Target: heme peroxidase from an unclassified Amycolatopsis, possibly a single domain of it.

Target sequence: MTTAPAVQKLVDAAGGLDIQPRARRWAHLPLCVLDAVFSINARYTSTIAVCDRYAKHQGLLTYLVDVADLATVAGDAAEQPVDELADLGHRLGPARLATDVLRNRGRTSTRGGVLKADAAVRYAEILAASDVHTLGDVTLLLADLPRLHAVESRLRTVPGNGQHDIRIGYLWMLAGTDEQVKPDRKVLRWLRQTLDHEVDVPNARQLLTDAAAALGCSPWELDNAIWRCGDTEHRS

Starting minibinder sequence: GEVEDVIAHYPDAYMTVELDEPNSYLVRKEDGTILRATLNEDQSEILSAEELSLEEAKELFEEAASESIFIDEDEFFE

In silico complex, binder last:
Amino acid sequence: MTTAPAVQKLVDAAGGLDIQPRARRWAHLPLCVLDAVFSINARYTSTIAVCDRYAKHQGLLTYLVDVADLATVAGDAAEQPVDELADLGHRLGPARLATDVLRNRGRTSTRGGVLKADAAVRYAEILAASDVHTLGDVTLLLADLPRLHAVESRLRTVPGNGQHDIRIGYLWMLAGTDEQVKPDRKVLRWLRQTLDHEVDVPNARQLLTDAAAALGCSPWELDNAIWRCGDTEHRS
Amino acid sequence: GEVEDVIAHYPDAYMTVELDEPNSYLVRKEDGTILRATLNEDQSEILSAEELSLEEAKELFEEAASESIFIDEDEFFE
Repeated sequence: MTTAPAVQKLVDAAGGLDIQPRARRWAHLPLCVLDAVFSINARYTSTIAVCDRYAKHQGLLTYLVDVADLATVAGDAAEQPVDELADLGHRLGPARLATDVLRNRGRTSTRGGVLKADAAVRYAEILAASDVHTLGDVTLLLADLPRLHAVESRLRTVPGNGQHDIRIGYLWMLAGTDEQVKPDRKVLRWLRQTLDHEVDVPNARQLLTDAAAALGCSPWELDNAIWRCGDTEHRS
Repeated sequence: GEVEDVIAHYPDAYMTVELDEPNSYLVRKEDGTILRATLNEDQSEILSAEELSLEEAKELFEEAASESIFIDEDEFFE
């Protein structure tokens, strides 16, 4: 059985990666949106605090779950649709949402940006208007690339989105299943360096899927390990 | 309380990055200046601000990137 040369290069390079099981997942799409927006240029502890405050304010009892337990727990917890974040933002306004609920007045990273709370509400509005309300809806979206591109074009209109879709790419990483990745710019850069040529998203997805199968991990686990490259397994 | 973010203290900044140290930030200004700023615990005051060379800023950015989820180096440094 022969593995394609590009896949074999990827498998060989992955020998240096710390591929870890996907440990935990936000159980609600609004938390994925908040995490994606508040994580840009921020320490993750700041982002977790924002998500925890939202979850507590909304009365979400089970909101960060171990992936291994997801199938046994998902039926017991009602998933909050992303519409609830949009509705909360409309009721309070972005300033009060940021100050009173999220306790984080961070702004997006470009000049003339908006509060991250404002950006998060706008992302929630676009997703809801695009008929993407829950994690399951994201799964369907990621499998439909023309529809995905249309939704992404709308998400890019949010002030302070920045270039290169970093925030949007991370959103898909948070909300997607183990089998459905959207490689972000960091991952595409790693692939380019490893393969010595540019790789577009459809080809990157196929390469990651094939390499993950050869490595015995999920595409998500491989994508995440590439994204985190250099964070773990240091010289110990 | 009065929770301020770092951008409120630097209206001419166009991008900030949280550093590993508490309440410490890289601040990229519109004119290209890069600062390392440290604020007090409730972010009401600037405790220190130090202009960095490009080399110093890239080193700190790399350290922050190892701890942060999504930092766009190309956008920060242009």

Every structure and outcome here is a computer prediction, not a laboratory measurement.

## Mutant 1: V17S

Q: Binder V17, on the first strand, rests against target N41. Is V17S predicted to bind more poorly than the starting design?

A: Yes, more poorly, so the start remains the current lead. The mutant cannot be placed reliably, perhaps because serine is too small to cover N41.

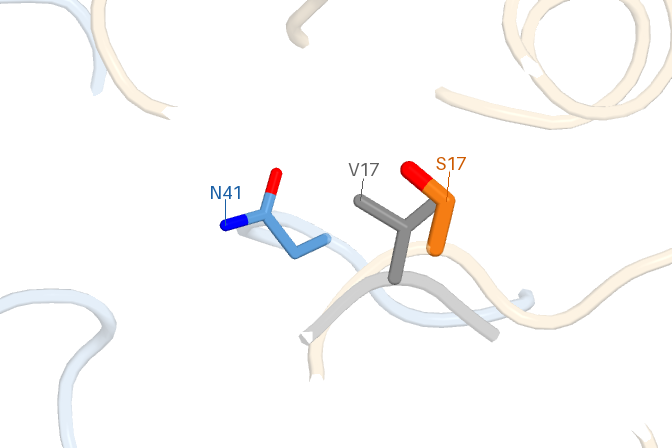
V17S near target N41, laid onto the earlier pose, with the old side chain gray, the new one orange and target residues blue. Dashes in these pictures mark polar contacts in a single prediction; the text counts only contacts that most of the models share.

## Mutant 2: V17T

Q: Does V17T, at the same contact with target N41, outperform the current lead in predicted binding?

A: No, it underperforms, again without a dependable pose. Threonine keeps valine's shape, so trading a methyl for a hydroxyl may be the cost.

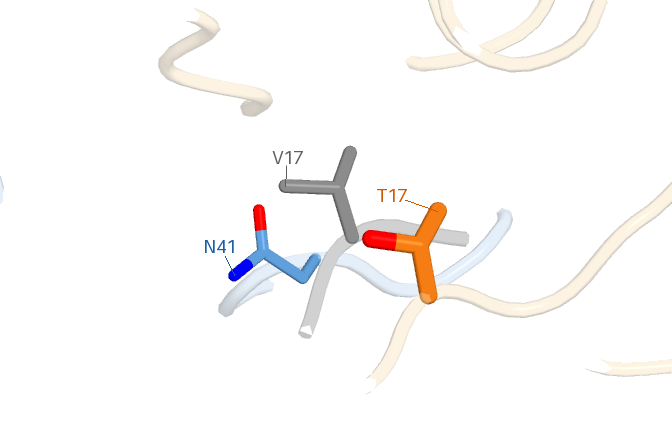
V17T beside target N41.

## Mutant 3: E4W

Q: Binder loop residue E4 grazes target R105. What is the expected effect of E4W on binding?

A: It is expected to diminish binding. The pose becomes uncertain; losing a negative charge near arginine is one possible cause.

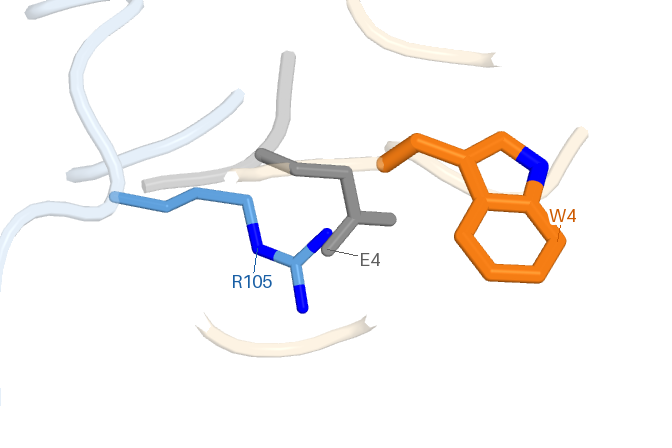
E4W beside target R105.

## Mutant 4: V17K and F70I

Q: Binder V17 meets target N41, while loop residue F70 lies against target I40, I166, Y170 and W227 and hydrogen-bonds to N41 backbone to backbone. What is the predicted effect of V17K with F70I?

A: Positive, and this becomes the current lead. K17 still meets N41. I70 keeps the backbone bond and contacts target S39, I40 and Y170. Isoleucine may fit this largely hydrophobic pocket better, though the pair shares the credit.

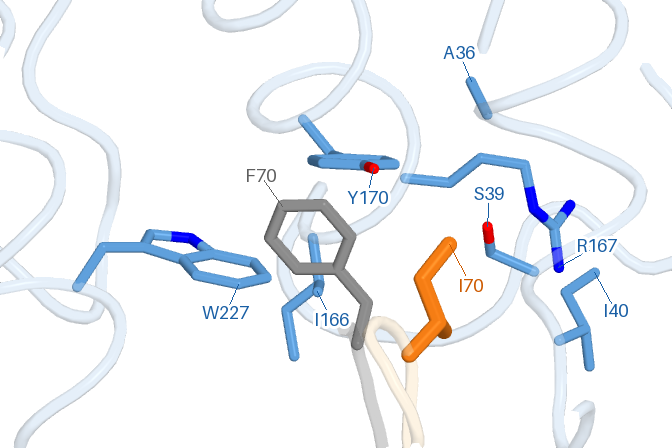
F70I among target A36, S39, I40, I166, R167, Y170 and W227.

## Mutant 5: D5Y and E67Q

Q: In the binder's loops, D5 forms a salt bridge with target R105, and E67 pairs its backbone with target Y44. Is D5Y with E67Q predicted to bind more poorly than the current lead?

A: Yes, more poorly. Q67 keeps its backbone bond and adds a hydrogen bond to target R43, but Y5 finds no stable partner, the pose shifts and binder I7 leaves target R107. The lost salt bridge may outweigh the gain.

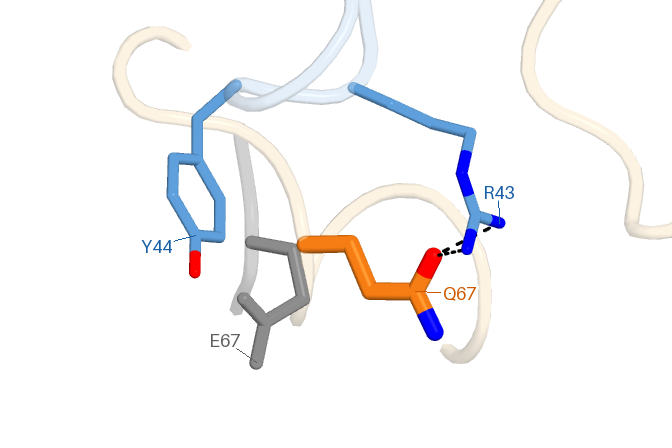
E67Q beside target R43 and Y44.

## Mutant 6: Y14K and I71T

Q: Binder Y14, on the first strand, skims target T110 and R111; loop residue I71 leans on target D231. Does Y14K with I71T outperform the current lead in predicted binding?

A: Yes, and both substitutions carry forward. Neither new residue makes more than light contact, but binder E4 gains a hydrogen bond to target S46, and binder I70 reaches target W227. The benefit may be indirect, through better seating.

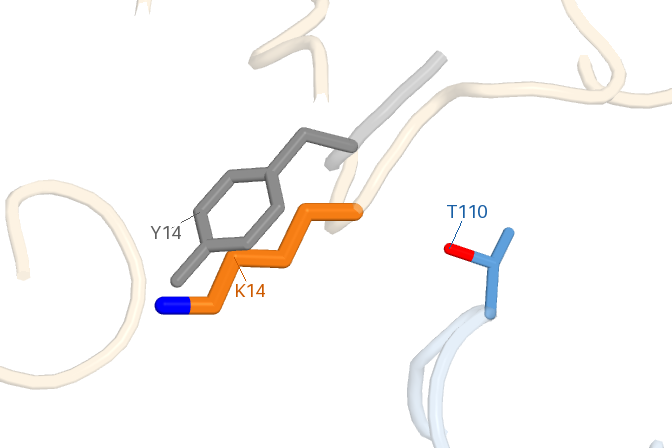
Y14K beside target T110.

## Mutant 7: E2L and I7E

Q: In the binder's opening loop, E2 brushes target R103 and I7 rests on target R107. What is the expected effect of E2L with I7E?

A: Essentially no effect on binding is expected, so the current lead stays. Both contacts persist, and binder E30 gains one with target R111. Moving a negative charge along this arginine-rich surface may be an even trade.

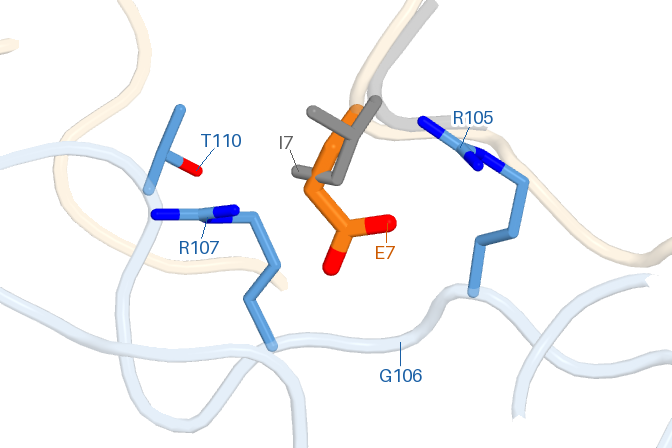
I7E near target R105, G106, R107 and T110.

## Mutant 8: L19N and D20Q

Q: In a binder loop, L19 hydrogen-bonds through its backbone to target R43, which D20 touches lightly. What is the predicted effect of L19N with D20Q?

A: Negative, and strongly so. No reliable pose emerges. Losing leucine's bulk and aspartate's charge may unsettle the loop facing R43.

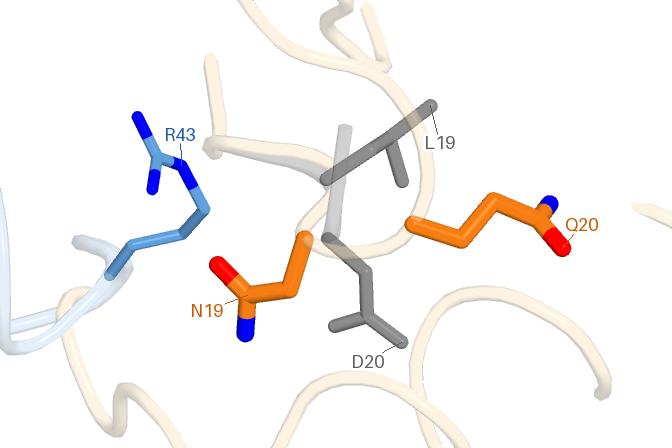
L19N and D20Q near target R43, laid onto the earlier pose.

## Mutant 9: I69L and I70F

Q: Binder I69 sits against target Y44, Y170 and W227, while I70 fills the neighboring pocket and bonds to target N41. Is I69L with I70F predicted to bind more poorly than the current lead?

A: Yes, far more poorly. Both residues retain only Y170 and W227, and the backbone bond to N41 disappears. Greasiness alone seems insufficient here; shape probably matters too.

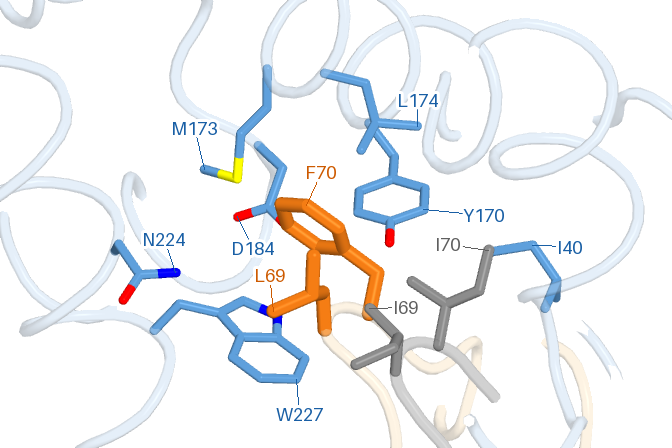
I69L and I70F with target I40, Y170, M173, L174, D184, N224 and W227.

## Mutant 10: I70E

Q: Binder I70 nestles among target S39, I40, I166, Y170 and W227. Does I70E outperform the current lead in predicted binding?

A: No, it underperforms by a wide margin. E70 only grazes target N41, I166 and R167, and binder E4 and D72 lose target S46 and I40, respectively. Burying a charge in this pocket is probably too costly.

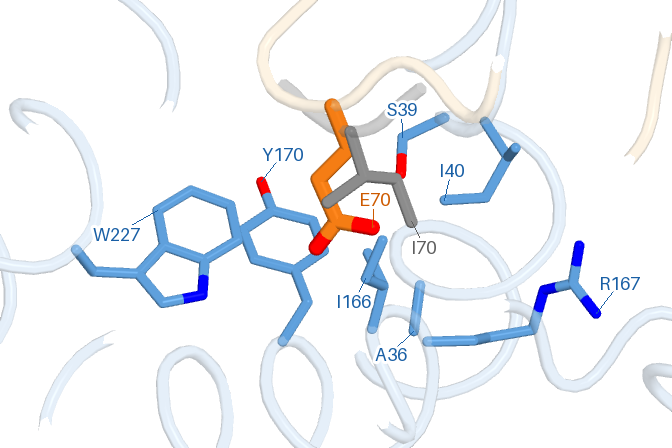
I70E among target A36, S39, I40, I166, R167, Y170 and W227.

## Mutant 11: I70F

Q: What is the expected effect of I70F alone, returning the binder's original residue to that pocket?

A: It is expected to diminish binding. F70 keeps isoleucine's contacts, but binder D72 loses target I40, so the ring may displace the loop. This supports a role for F70I in mutant 4 and suggests that I69L deepens mutant 9's loss.

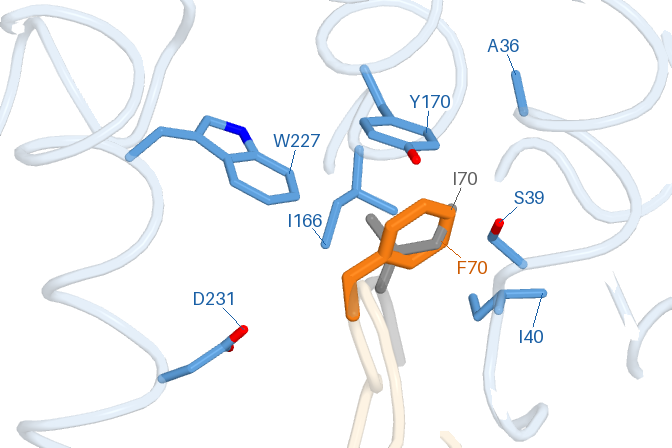
I70F among target A36, S39, I40, I166, Y170, W227 and D231.

## Mutant 12: S68W

Q: Binder loop residue S68 hydrogen-bonds to the backbone of target A42. What is the predicted effect of S68W?

A: Negative. W68 settles against target Y44, Y170 and W227, while binder I69 trades Y44 and Y170 for target A42 and R43. Binder E67 loses its backbone bond to Y44. Tryptophan apparently pushes the loop out of register.

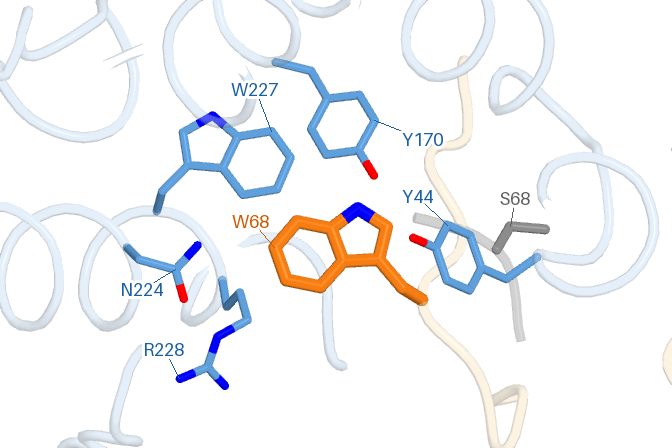
S68W with target Y44, Y170, N224, W227 and R228, the old binder laid onto the new pose.

## Mutant 13: E4I and E18D

Q: Binder E4 now hydrogen-bonds to target S46, R103 and R105. Binder E18, on the first strand, lies along target A42 and hydrogen-bonds to N41, R43 and S46. Is E4I with E18D predicted to bind more poorly than the current lead?

A: Yes, far more poorly, with no trustworthy pose. Isoleucine's side chain cannot hydrogen-bond, and aspartate may fall short of glutamate's partners; either could be responsible.

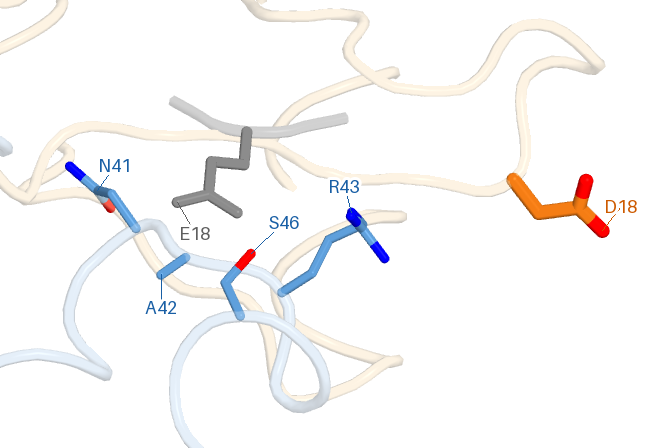
E18D near target N41, A42, R43 and S46, laid onto the earlier pose.

## Mutant 14: I7Y

Q: Binder I7 rests on target R107. Does I7Y outperform the current lead in predicted binding?

A: Yes, and it becomes the current lead. Y7 spreads across target R105, G106 and R107. A flat ring probably covers this loop better, since it can lie against both glycine and arginine.

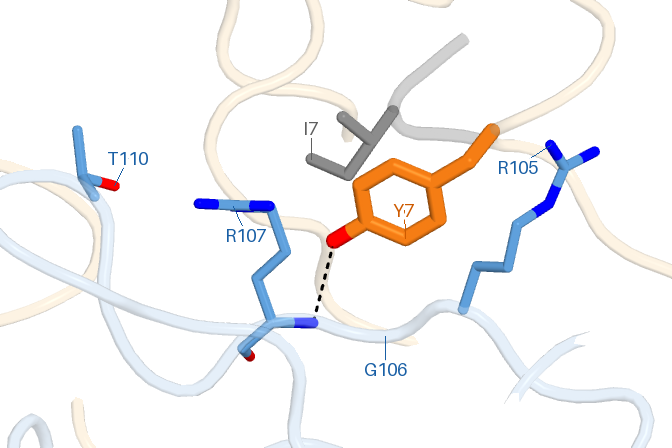
I7Y near target R105, G106, R107 and T110.

## Mutant 15: E18Q and F61Y

Q: Binder E18 bonds to target N41, R43 and S46, and F61, on the first helix, touches N41. What is the expected effect of E18Q with F61Y?

A: Essentially no effect on binding is expected, and neither is kept. Q18 preserves glutamate's contacts, suggesting that reach matters more than charge. Y61 hydrogen-bonds to N41, but binder D72 loses its own bond there, perhaps canceling the gain.

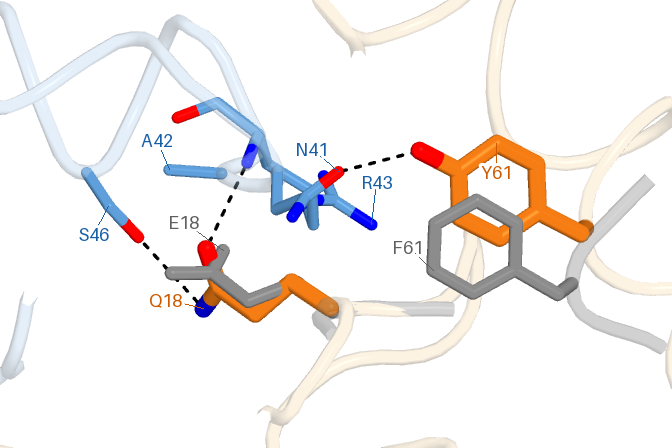
E18Q with target N41, A42, R43 and S46.

## Mutant 16: K17L and E62Q

Q: Binder K17 lies against target N41, and helix residue E62 skims target R235. What is the predicted effect of K17L with E62Q?

A: Negative. L17 still meets N41 and Q62 brushes target H234, but binder S68 and D72 lose hydrogen bonds to target A42 and N41, respectively. Lysine's long, polar-tipped side chain may suit this spot better, though E62Q could share the blame.

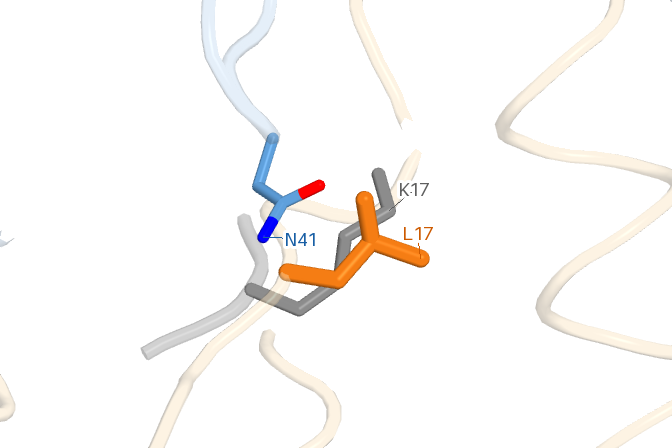
K17L beside target N41.

## Mutant 17: E4R and A13E

Q: In the current lead, loop residues E4 and A13 only graze target R103 and R107, respectively. Is E4R with A13E predicted to bind more poorly?

A: Yes, far more poorly. R4 holds no lasting contact, and E13 still only grazes R107. Repulsion between R4 and the target's arginines is plausible, but the contacts do not explain so large a drop.

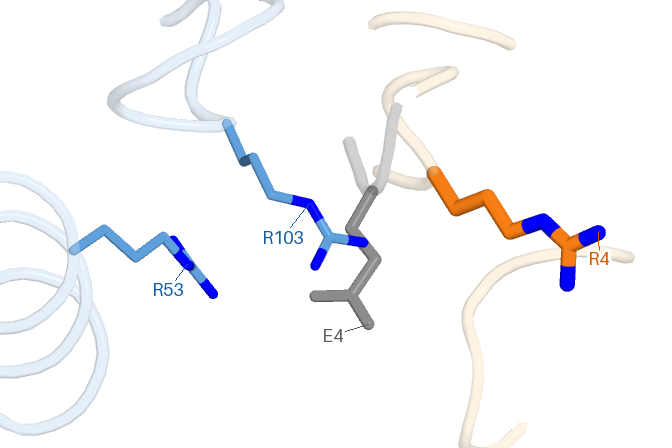
E4R near target R53 and R103.

## Mutant 18: E78A

Q: The binder's C-terminal E78 lightly touches target T110 and R111. Does E78A outperform the current lead in predicted binding?

A: Yes, and it is kept. A78 rests against R111. A smaller side chain may let the tail lie closer, though charge alone would have favored glutamate.

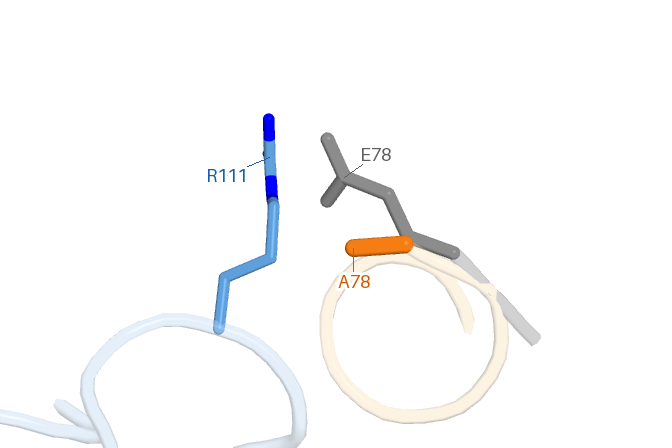
E78A beside target R111.

## What the target wants

The best design is mutant 18, which carries I7Y, Y14K, V17K, F70I, I71T and E78A and is predicted to bind far better than the start.

Final sequence: GEVEDVYAHYPDAKMTKELDEPNSYLVRKEDGTILRATLNEDQSEILSAEELSLEEAKELFEEAASESIITDEDEFFA

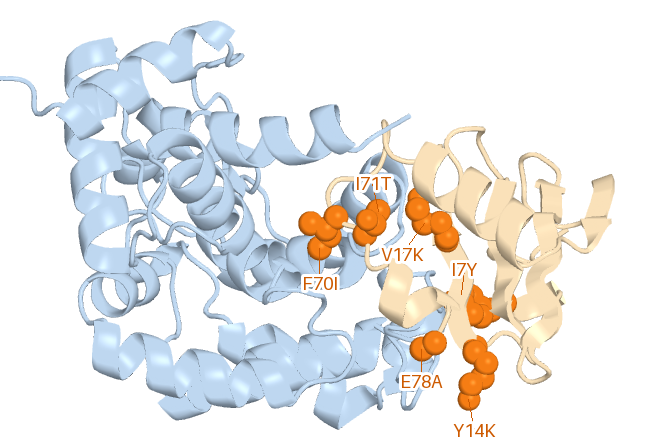
The final complex, with the target pale blue, the binder pale orange and side chains changed from the start as orange spheres.

The predictions favor isoleucines at binder positions 69 and 70, against the hydrophobic patch of target I40, Y44, I166, Y170 and W227. Alongside, target N41 to S46 calls for hydrogen bonds, supplied by a small S68, glutamate or glutamine at binder position 18, and the backbones of binder E67 and I70. Lysine at binder position 17 is compatible with target N41.

Along target R103 to R111, the predictions favor tyrosine at binder position 7 and alanine at 78. They also support keeping the acidic E4 and D5, although the evidence comes mostly from paired substitutions.

They disfavor a charge or phenylalanine at binder position 70, tryptophan at 4 or 68, and serine or threonine at 17. The paired changes at 19 and 20, and those including E18D or I69L, are also best avoided.